Mutating an antibody Fv against an HTH hxlR-type protein

The target is an HTH hxlR-type domain-containing protein from Pseudomonadota: MENKTNDVNMHEEMRRAFNILSGKWKLEIMWLLNQKIYRFGELKKGIPGITQHMLTTKLRELEADGLISRKVYAEVPPRVEYSITAKAKGLEPTMRELTKWWIKHKDTTVINKISVGRPTKQ

The starting Fv, numbered sequentially along each chain, is: VH: EVQLVQSGAEVKKPGSSVKVSCKASGGGFRYIPTSWVRQAPGQGLEWMGGIYLWLDMANYAQKFQGRVTITADESTSTAYMELSSLRSEDTAVYYCARGNPPIHPFVSWGQGTLVTVSS VL: NFMLTQPHSVSESPGKTVTISCTRSSGSIRSNPVYWYQQRPGSAPTTVIYRYTNRPSGVPDRFSGSIDSSSNSASLTISGLKTEDEADYYCQSYDSTGIIWVFGGGTKLTVL

Co-folded model of the target and the binder:
């Protein structure tokens, strides 16, 4: 009898890993936080087109995934700061290689539309 | 707030090389690319190339490929642009510029370095 | 590669409105954001518009950016012209790879 309680589905783990970076604005937020600690207003100002609602939502998602840290300082009024986590910093080599791969291949296009499948852009 | 301070003006002979430095203050030197832009007297802005230290990459405009080398020293937060085989038409003000990549590549500009190429 | 074409010069009276065009020679103007810079004599450029339409902090709202896909162009519009707006203006964008940047030829704005 298989021990299904300890099985790891590597395909599902890969999908989960990609999903933590998916969604609008997350990469922009993390890119800014890689540079320094930000307050909410600074992040909103730094990402053209983001609404307050969207920024709040994406920060919550990133915090829940352990990619950013939110710290509240007891001042009057309270100061709230956002920073990148060690977990997220551990992604830097992976993101660097993915970005290099994309830059190298992004101009490759499907020249012909003749295939039984969809044309792909490499 | 990032500030960019460039090396001083230079006078060069045709056929020689020039190396201009650009020291950045503030943060994010590794993550924010540095570009070099030149402007000949009475002429427009011309992007020469840039360095993405985070990616270990330097890129060059086709016009300058083979004559320009852009490097950086993270420990001193200094970028360098070296242009070789100088000609009189290389007489220009050379600017460095840096930006915040998610938004804008050229938020901060150096003061400019005049390079004069004459015999 | 591609070119960005601007008029060489434009002029208009104080209080009036001027529009400076920036036409992309190949590829869609919509595919890669357009940036606008102001340069006064003897100074480094400064940003007045980024990513087609956005103003940096400190840039008056009389500066606006727009695009027109049918003419494959972006425009900088300056309303309520002031004499301090007299400068050279450059548009900028990047190529399909995202790593090669191109400036327009520049436009000298004269405020009469």
């Amino acid at each position: 009898m298989e021990n299904k309680t300890n099985d790891v589905n590597m395909h599902e783990e890969m999908r989960r890993a990609f999903n933590i970076l998916s969604g609008k604005w997350k990469l922009e937020i993390m890119w800014l936080l890689n540079q320094k600690i930000y307050r909410f207003g600074e992040l909103k100002k730094g990402i053209p087109g983001i609404t307050q609602h969207m920024l709040t939502t994406k920060l919550r998602e990133l915090e829940a995934d352990g990619l950013i840290s939110r710290k509240v300082y007891a001042e009057v009024p309270p100061r709230v700061e956002y920073s990148i986590t060690a977990k997220a910093k551990g992604l830097e080599p992976t993101m660097r290689e993915l970005t290099k791969w994309w830059i190298k291949h992004k101009d490759t296009t499907v020249i012909n539309k003749i295939s039984v499948g969809r044309p792909t852009k490499q | 707030e990032v500030q960019l301070v460039q090396s001083g003006a230079e006078v060069k002979k045709p056929g020689s090389s020039v190396k201009v430095s650009c020291k950045a203050s503030g943060g994010g030197f590794r993550y924010i690319p540095t570009s070099w832009v030149r402007q000949a007297p009475g002429q427009g802005l011309e992007w020469m190339g840039g360095i993405y230290l985070w990616l270990d990459m330097a890129n060059y405009a086709q016009k300058f490929q083979g004559r320009v080398t852009i490097t950086a020293d993270e420990s001193t937060s200094t970028a360098y642009m070296e242009l070789s085989s100088l000609r009189s038409e290389d007489t220009a003000v050379y600017y460095c510029a840096r930006g915040n990549p998610p938004i804008h590549p050229f938020v901060s500009w150096g003061q400019g370095t005049l390079v004069t190429v004459s015999s | 590669n591609f070119m960005l074409t601007q008029p060489h010069s434009v002029s208009e009276s104080p209080g009036k409105t001027v529009t400076i065009s920036c036409t992309r020679s190949s590829g869609s103007i919509r595919s890669n954001p357009v940036y606008w810079y102001q340069q006064r004599p003897g100074s480094a450029p400064t940003t007045v518009i980024y990513r087609y339409t956005n103003r940096p902090s400190g840039v008056p709202d009389r500066f606006s950016g727009s695009i027109d896909s049918s003419s494959n162009s972006a425009s900088l519009t300056i309303s309520g012209l002031k004499t301090e707006d007299e400068a050279d203006y450059y548009c900028q964008s990047y190529d399909s790879t995202g790593i090669i940047w191109v400036f327009g030829g520049g436009t000298k704005l004269t405020v009469l």

All structures and outcomes here are predictions from a structural model, and none has been measured.

1. Light-chain Y50I changes a framework tyrosine that rests against target P48. Of the two, the starting design and the variant, the better predicted binder is the variant, which becomes the template for further mutations. I50 keeps the P48 contact while the pose shifts: light-chain N54 also reaches P48, heavy-chain N100 hydrogen-bonds to target W31, and heavy-chain I103 meets target E28. Heavy-chain R30 loses its salt bridge to target E92. The smaller side chain may let the Fv settle more favorably while still covering the nonpolar proline.

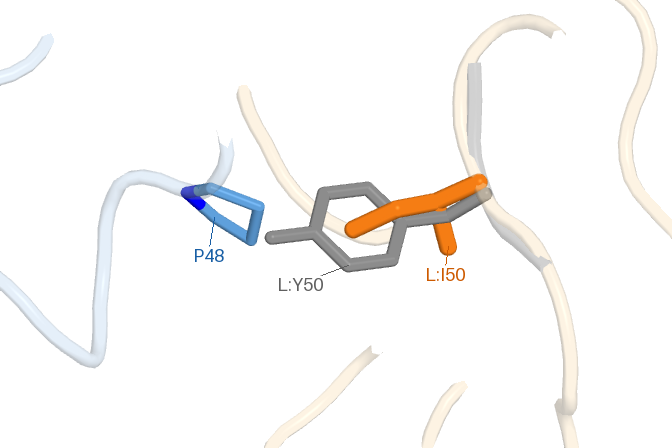
Light-chain Y50I beside target P48, with the old binder laid onto the new pose, the old side chain gray, the new one orange and the target blue. These views use one predicted model apiece and draw its polar contacts as dashes; the text goes by what most predictions agree on, which may be fewer bonds.

2. This variant combines heavy-chain W54F+P101S with light-chain Y94S. W54, in CDR-H2, lies against target W31, E92, M95, R96 and T99 and hydrogen-bonds to E92, whereas P101 (CDR-H3) and Y94 (CDR-L3) make no consistent contact. The predicted effect on binding is negative, and the template stays. The model cannot place this variant reliably, so its contacts are unknown. Phenylalanine is smaller than tryptophan and lacks its NH donor, making W54F a plausible cause, but the mutations are not separated.

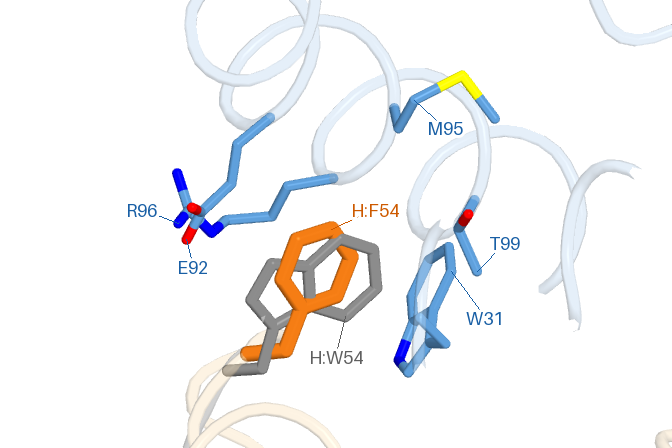
Heavy-chain W54F with target W31, E92, M95, R96 and T99.

3. Heavy-chain I32Q replaces a CDR-H1 isoleucine that leans on target Q35. In this binder, the mutation is predicted to boost binding, and it joins the template. The pose shifts, and the new glutamine hydrogen-bonds to Q35. The likely reason is that the target's amide is better served by a polar partner than by a hydrocarbon.

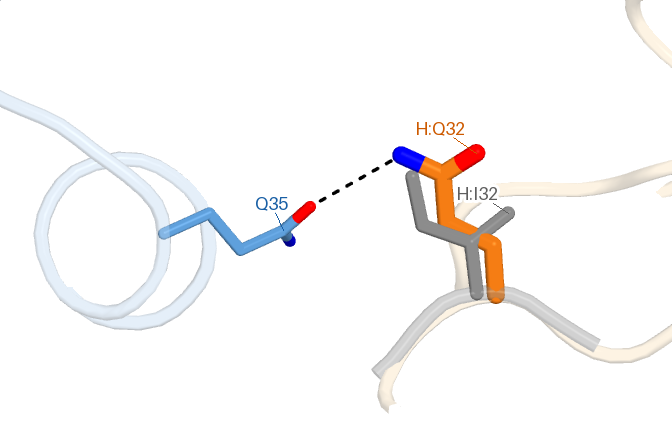
Heavy-chain I32Q with target Q35.

4. Light-chain P56V alters a CDR-L2 proline that only grazes target P48. The variant is expected to keep about the affinity of the template and is not carried forward. The valine has no lasting contact, suggesting that this peripheral position contributes little.

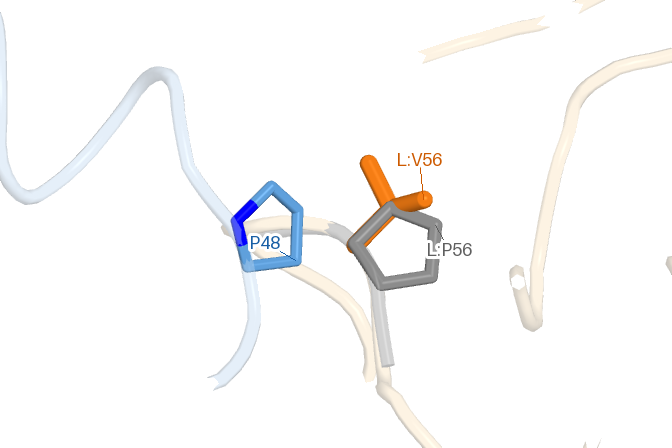
Light-chain P56V with target P48.

5. Light-chain N54V+R55N+I99L spans two loops. In CDR-L2, N54 contacts target P48 and G49 and R55 brushes P48; in CDR-L3, I99 sits against target I103. The predicted affinity is improved, and all three mutations enter the template. V54 holds P48, N55 still brushes it, and L99 has no stable contact. Heavy-chain P102 gains target L27, while light-chain S96 loses a hydrogen bond to target D107. A nonpolar valine may suit the target proline better than an amide does, although no single mutation can take the credit.

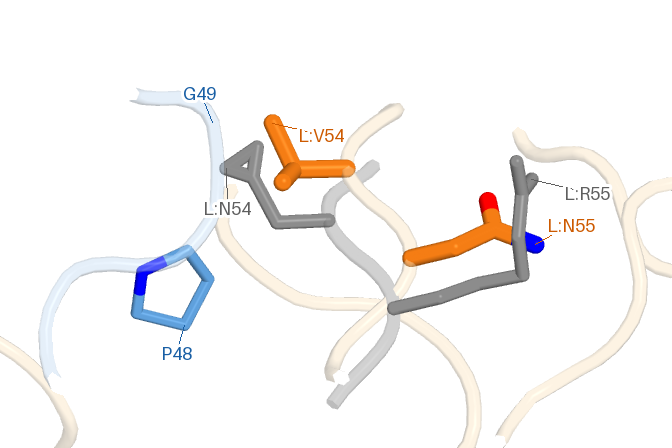
Light-chain N54V+R55N with target P48 and G49.

6. Heavy-chain W54R replaces the tryptophan that spans target W31, E92, M95, R96 and T99. Between template and variant, the better predicted binder is by far the template, which is retained. In a shifted pose, the arginine keeps W31, forms a salt bridge with E92 and makes a backbone hydrogen bond with R96, but packing against M95, R96 and T99 disappears. Heavy-chain Y31 also loses its hold on target E92. Apparently a charge pair cannot replace the broad, flat indole on this surface.

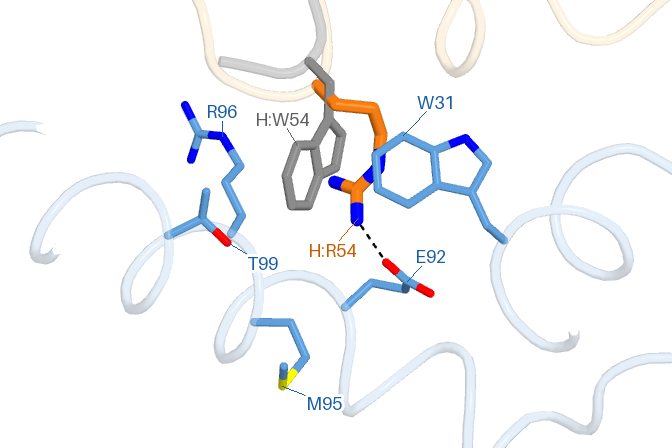
Heavy-chain W54R with target W31, E92, M95, R96 and T99.

7. Heavy-chain P101N changes a CDR-H3 proline that now makes a backbone hydrogen bond with target W31. The computed effect on binding is roughly neutral, so the template stands. The pose shifts and the asparagine skims target W31, G46 and P48. Light-chain L99 gains target K106, while CDR-H3 loses contacts with target L27, L32 and Q35. The contacts do not clearly explain why these losses cost so little.

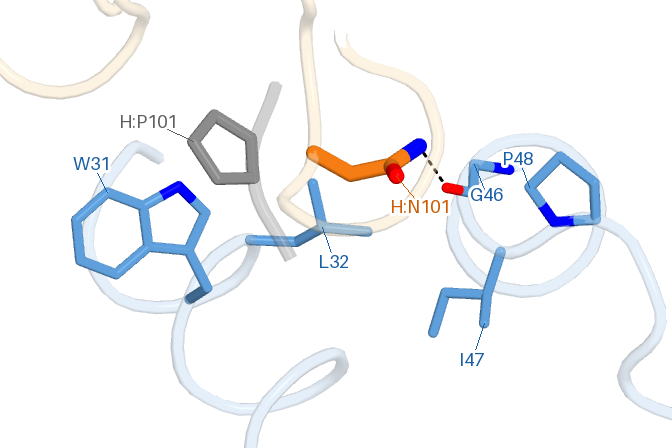
Heavy-chain P101N with target W31, L32, G46, I47 and P48, the old binder laid onto the new pose.

8. Heavy-chain N100W replaces a CDR-H3 asparagine that hydrogen-bonds to target W31 and Q35. In the model, this mutation reduces binding, and it is set aside. The tryptophan lies against W31 but makes neither bond. As the pose shifts, heavy-chain Q32 loses its bond to Q35, and heavy-chain P102 leaves target L27 and W31. The bulky ring probably disrupts a polar network that a compact amide fits.

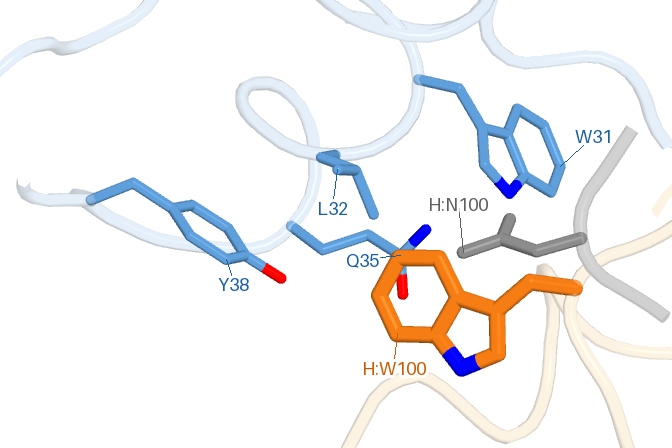
Heavy-chain N100W with target W31, L32, Q35 and Y38.

9. Heavy-chain I103Q alters a CDR-H3 isoleucine in contact with target E28 and L32. The variant is predicted to roughly match the template in affinity and is not adopted. In a shifted pose, the glutamine keeps E28 and exchanges L32 for target P48. One contact may compensate for the other.

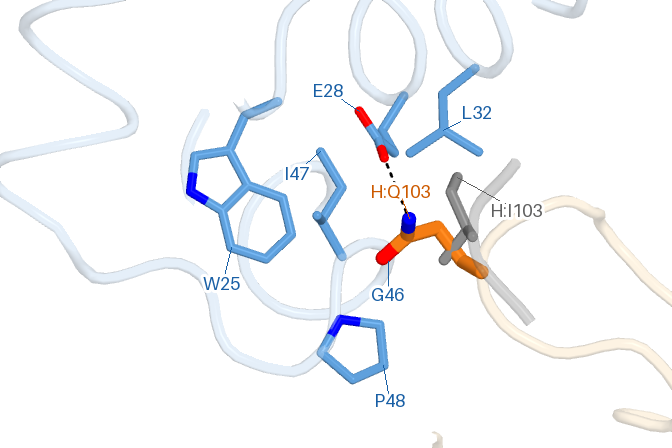
Heavy-chain I103Q with target W25, E28, L32, G46, I47 and P48.

10. Heavy-chain Y31F+Y52R+N100T changes one residue in each heavy-chain CDR. Y31 contacts target W31, Q35 and E92 and hydrogen-bonds to E92; Y52 grazes target W31; N100 bonds to target W31 and Q35. The predicted affinity is severely compromised, and the template is kept. The pose moves, F31 retains only packing with E92, R52 finds no steady partner, and T100 merely brushes target L32. Heavy-chain W54 also loses target E92 and M95. Removing the hydroxyl at 31 and the amide at 100 plausibly undoes the central hydrogen bonds, but each mutation's share is unknown.

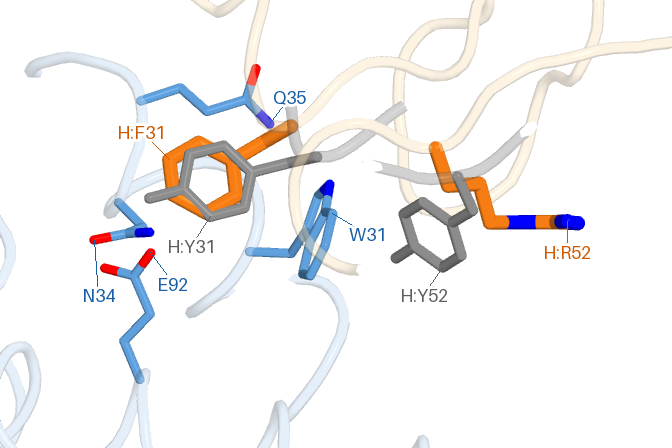
Heavy-chain Y31F+Y52R with target W31, N34, Q35 and E92.

11. Heavy-chain L53D changes a CDR-H2 leucine with no regular target contact. Of the two designs, the better modelled binder is the template, so leucine stays. The aspartate makes no regular contact either, while heavy-chain R30 gains a salt bridge to target E92 and heavy-chain Y31 reaches target N34. These contacts do not explain the result. One possibility is that a charge here unsettles the loop carrying heavy-chain W54.

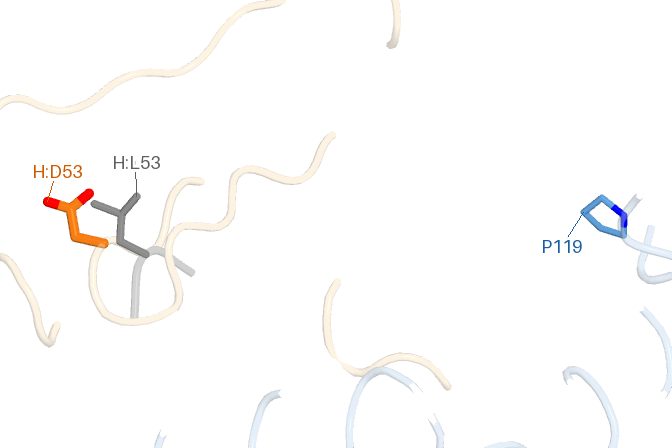
Heavy-chain L53D with target P119.

12. Light-chain T97A replaces a CDR-L3 threonine that has no persistent contact in the template. The expected effect on binding is about neutral, and the template is unchanged. The pose shifts, with the alanine lightly touching target K106, D107 and T108. The threonine side chain seems to add little here.

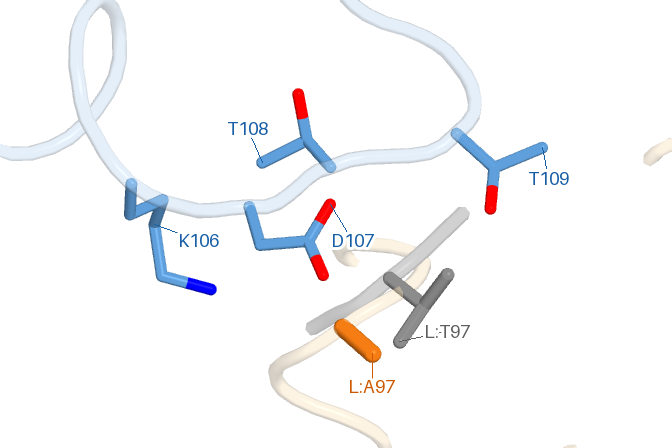
Light-chain T97A with target K106, D107, T108 and T109.

13. Heavy-chain R30K swaps a CDR-H1 arginine that now lacks a steady target partner. In this binder, the mutation does not appreciably alter predicted binding, and arginine is retained. The lysine only just reaches target E92. A swap that conserves charge at a loosely engaged position probably changes little.

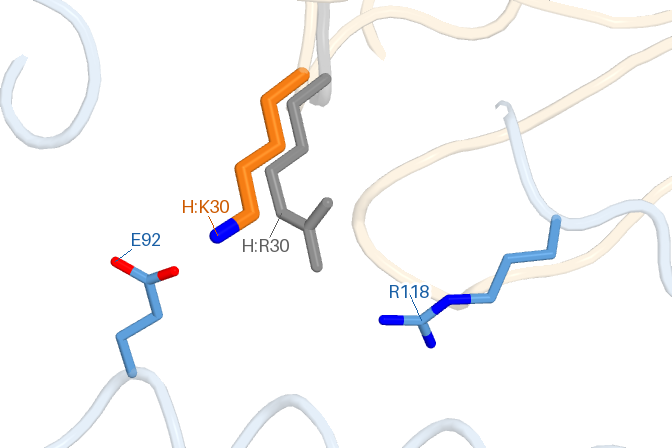
Heavy-chain R30K with target E92 and R118.

14. Heavy-chain Y52F removes the hydroxyl from the CDR-H2 tyrosine that grazes target W31. The variant is predicted to gain affinity and becomes the template. The pose shifts, and the phenylalanine packs against target W31 and T120. Without a hydroxyl that needs water or a bonding partner, the ring can presumably sit closer to the target.

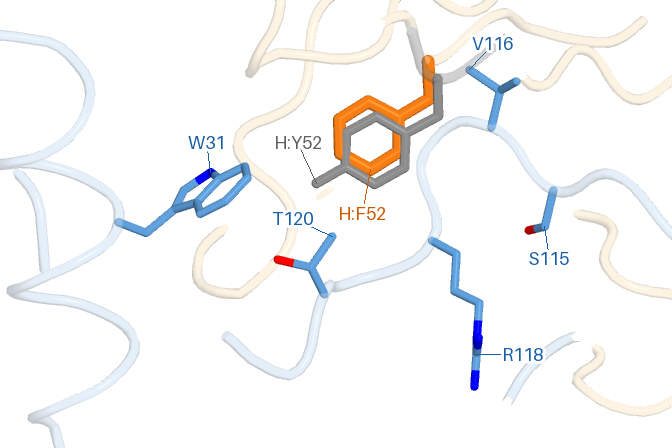
Heavy-chain Y52F with target W31, S115, V116, R118 and T120.

The best design overall is variant 14, which carries heavy-chain I32Q+Y52F and light-chain Y50I+N54V+R55N+I99L. It is predicted to bind far better than the start, and its interface is modelled with confidence.

Its sequence is: VH: EVQLVQSGAEVKKPGSSVKVSCKASGGGFRYQPTSWVRQAPGQGLEWMGGIFLWLDMANYAQKFQGRVTITADESTSTAYMELSSLRSEDTAVYYCARGNPPIHPFVSWGQGTLVTVSS VL: NFMLTQPHSVSESPGKTVTISCTRSSGSIRSNPVYWYQQRPGSAPTTVIIRYTVNPSGVPDRFSGSIDSSSNSASLTISGLKTEDEADYYCQSYDSTGLIWVFGGGTKLTVL

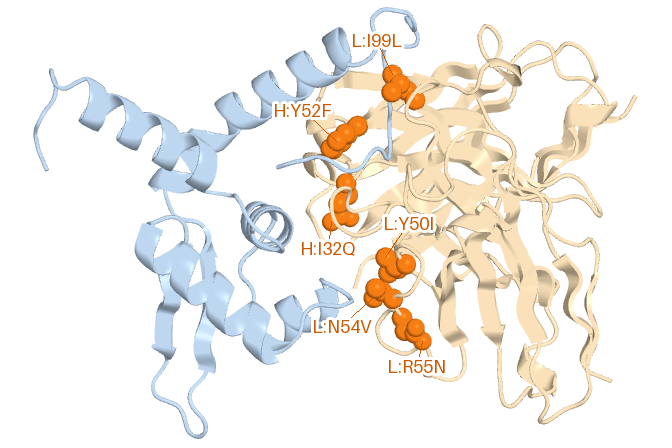
The whole final complex, with the target pale blue, the binder pale orange and the side chains that differ from the start as orange spheres.

The predictions favor a binder that surrounds target W31 with aromatic rings and satisfies the polar groups nearby. The heavy chain carries this core. It does best with tryptophan at 54, covering target W31, E92, M95, R96 and T99, phenylalanine at 52, and probably tyrosine at 31, which joins W54 in hydrogen-bonding to E92. Amides suit heavy-chain 32 and 100, where both bond to target Q35 and N100 also bonds to target W31.

Around target P48, the predictions favor compact nonpolar side chains: isoleucine at light-chain 50 and, less certainly, valine at light-chain 54. Heavy-chain 30, 101 and 103 and light-chain 56 and 97 tolerate the single mutations tried, with no clear predicted gain. The changes to avoid are arginine in place of heavy-chain W54, even though it makes a salt bridge, a bulky ring at heavy-chain 100, and aspartate at heavy-chain 53, which appears to matter without steadily touching the target.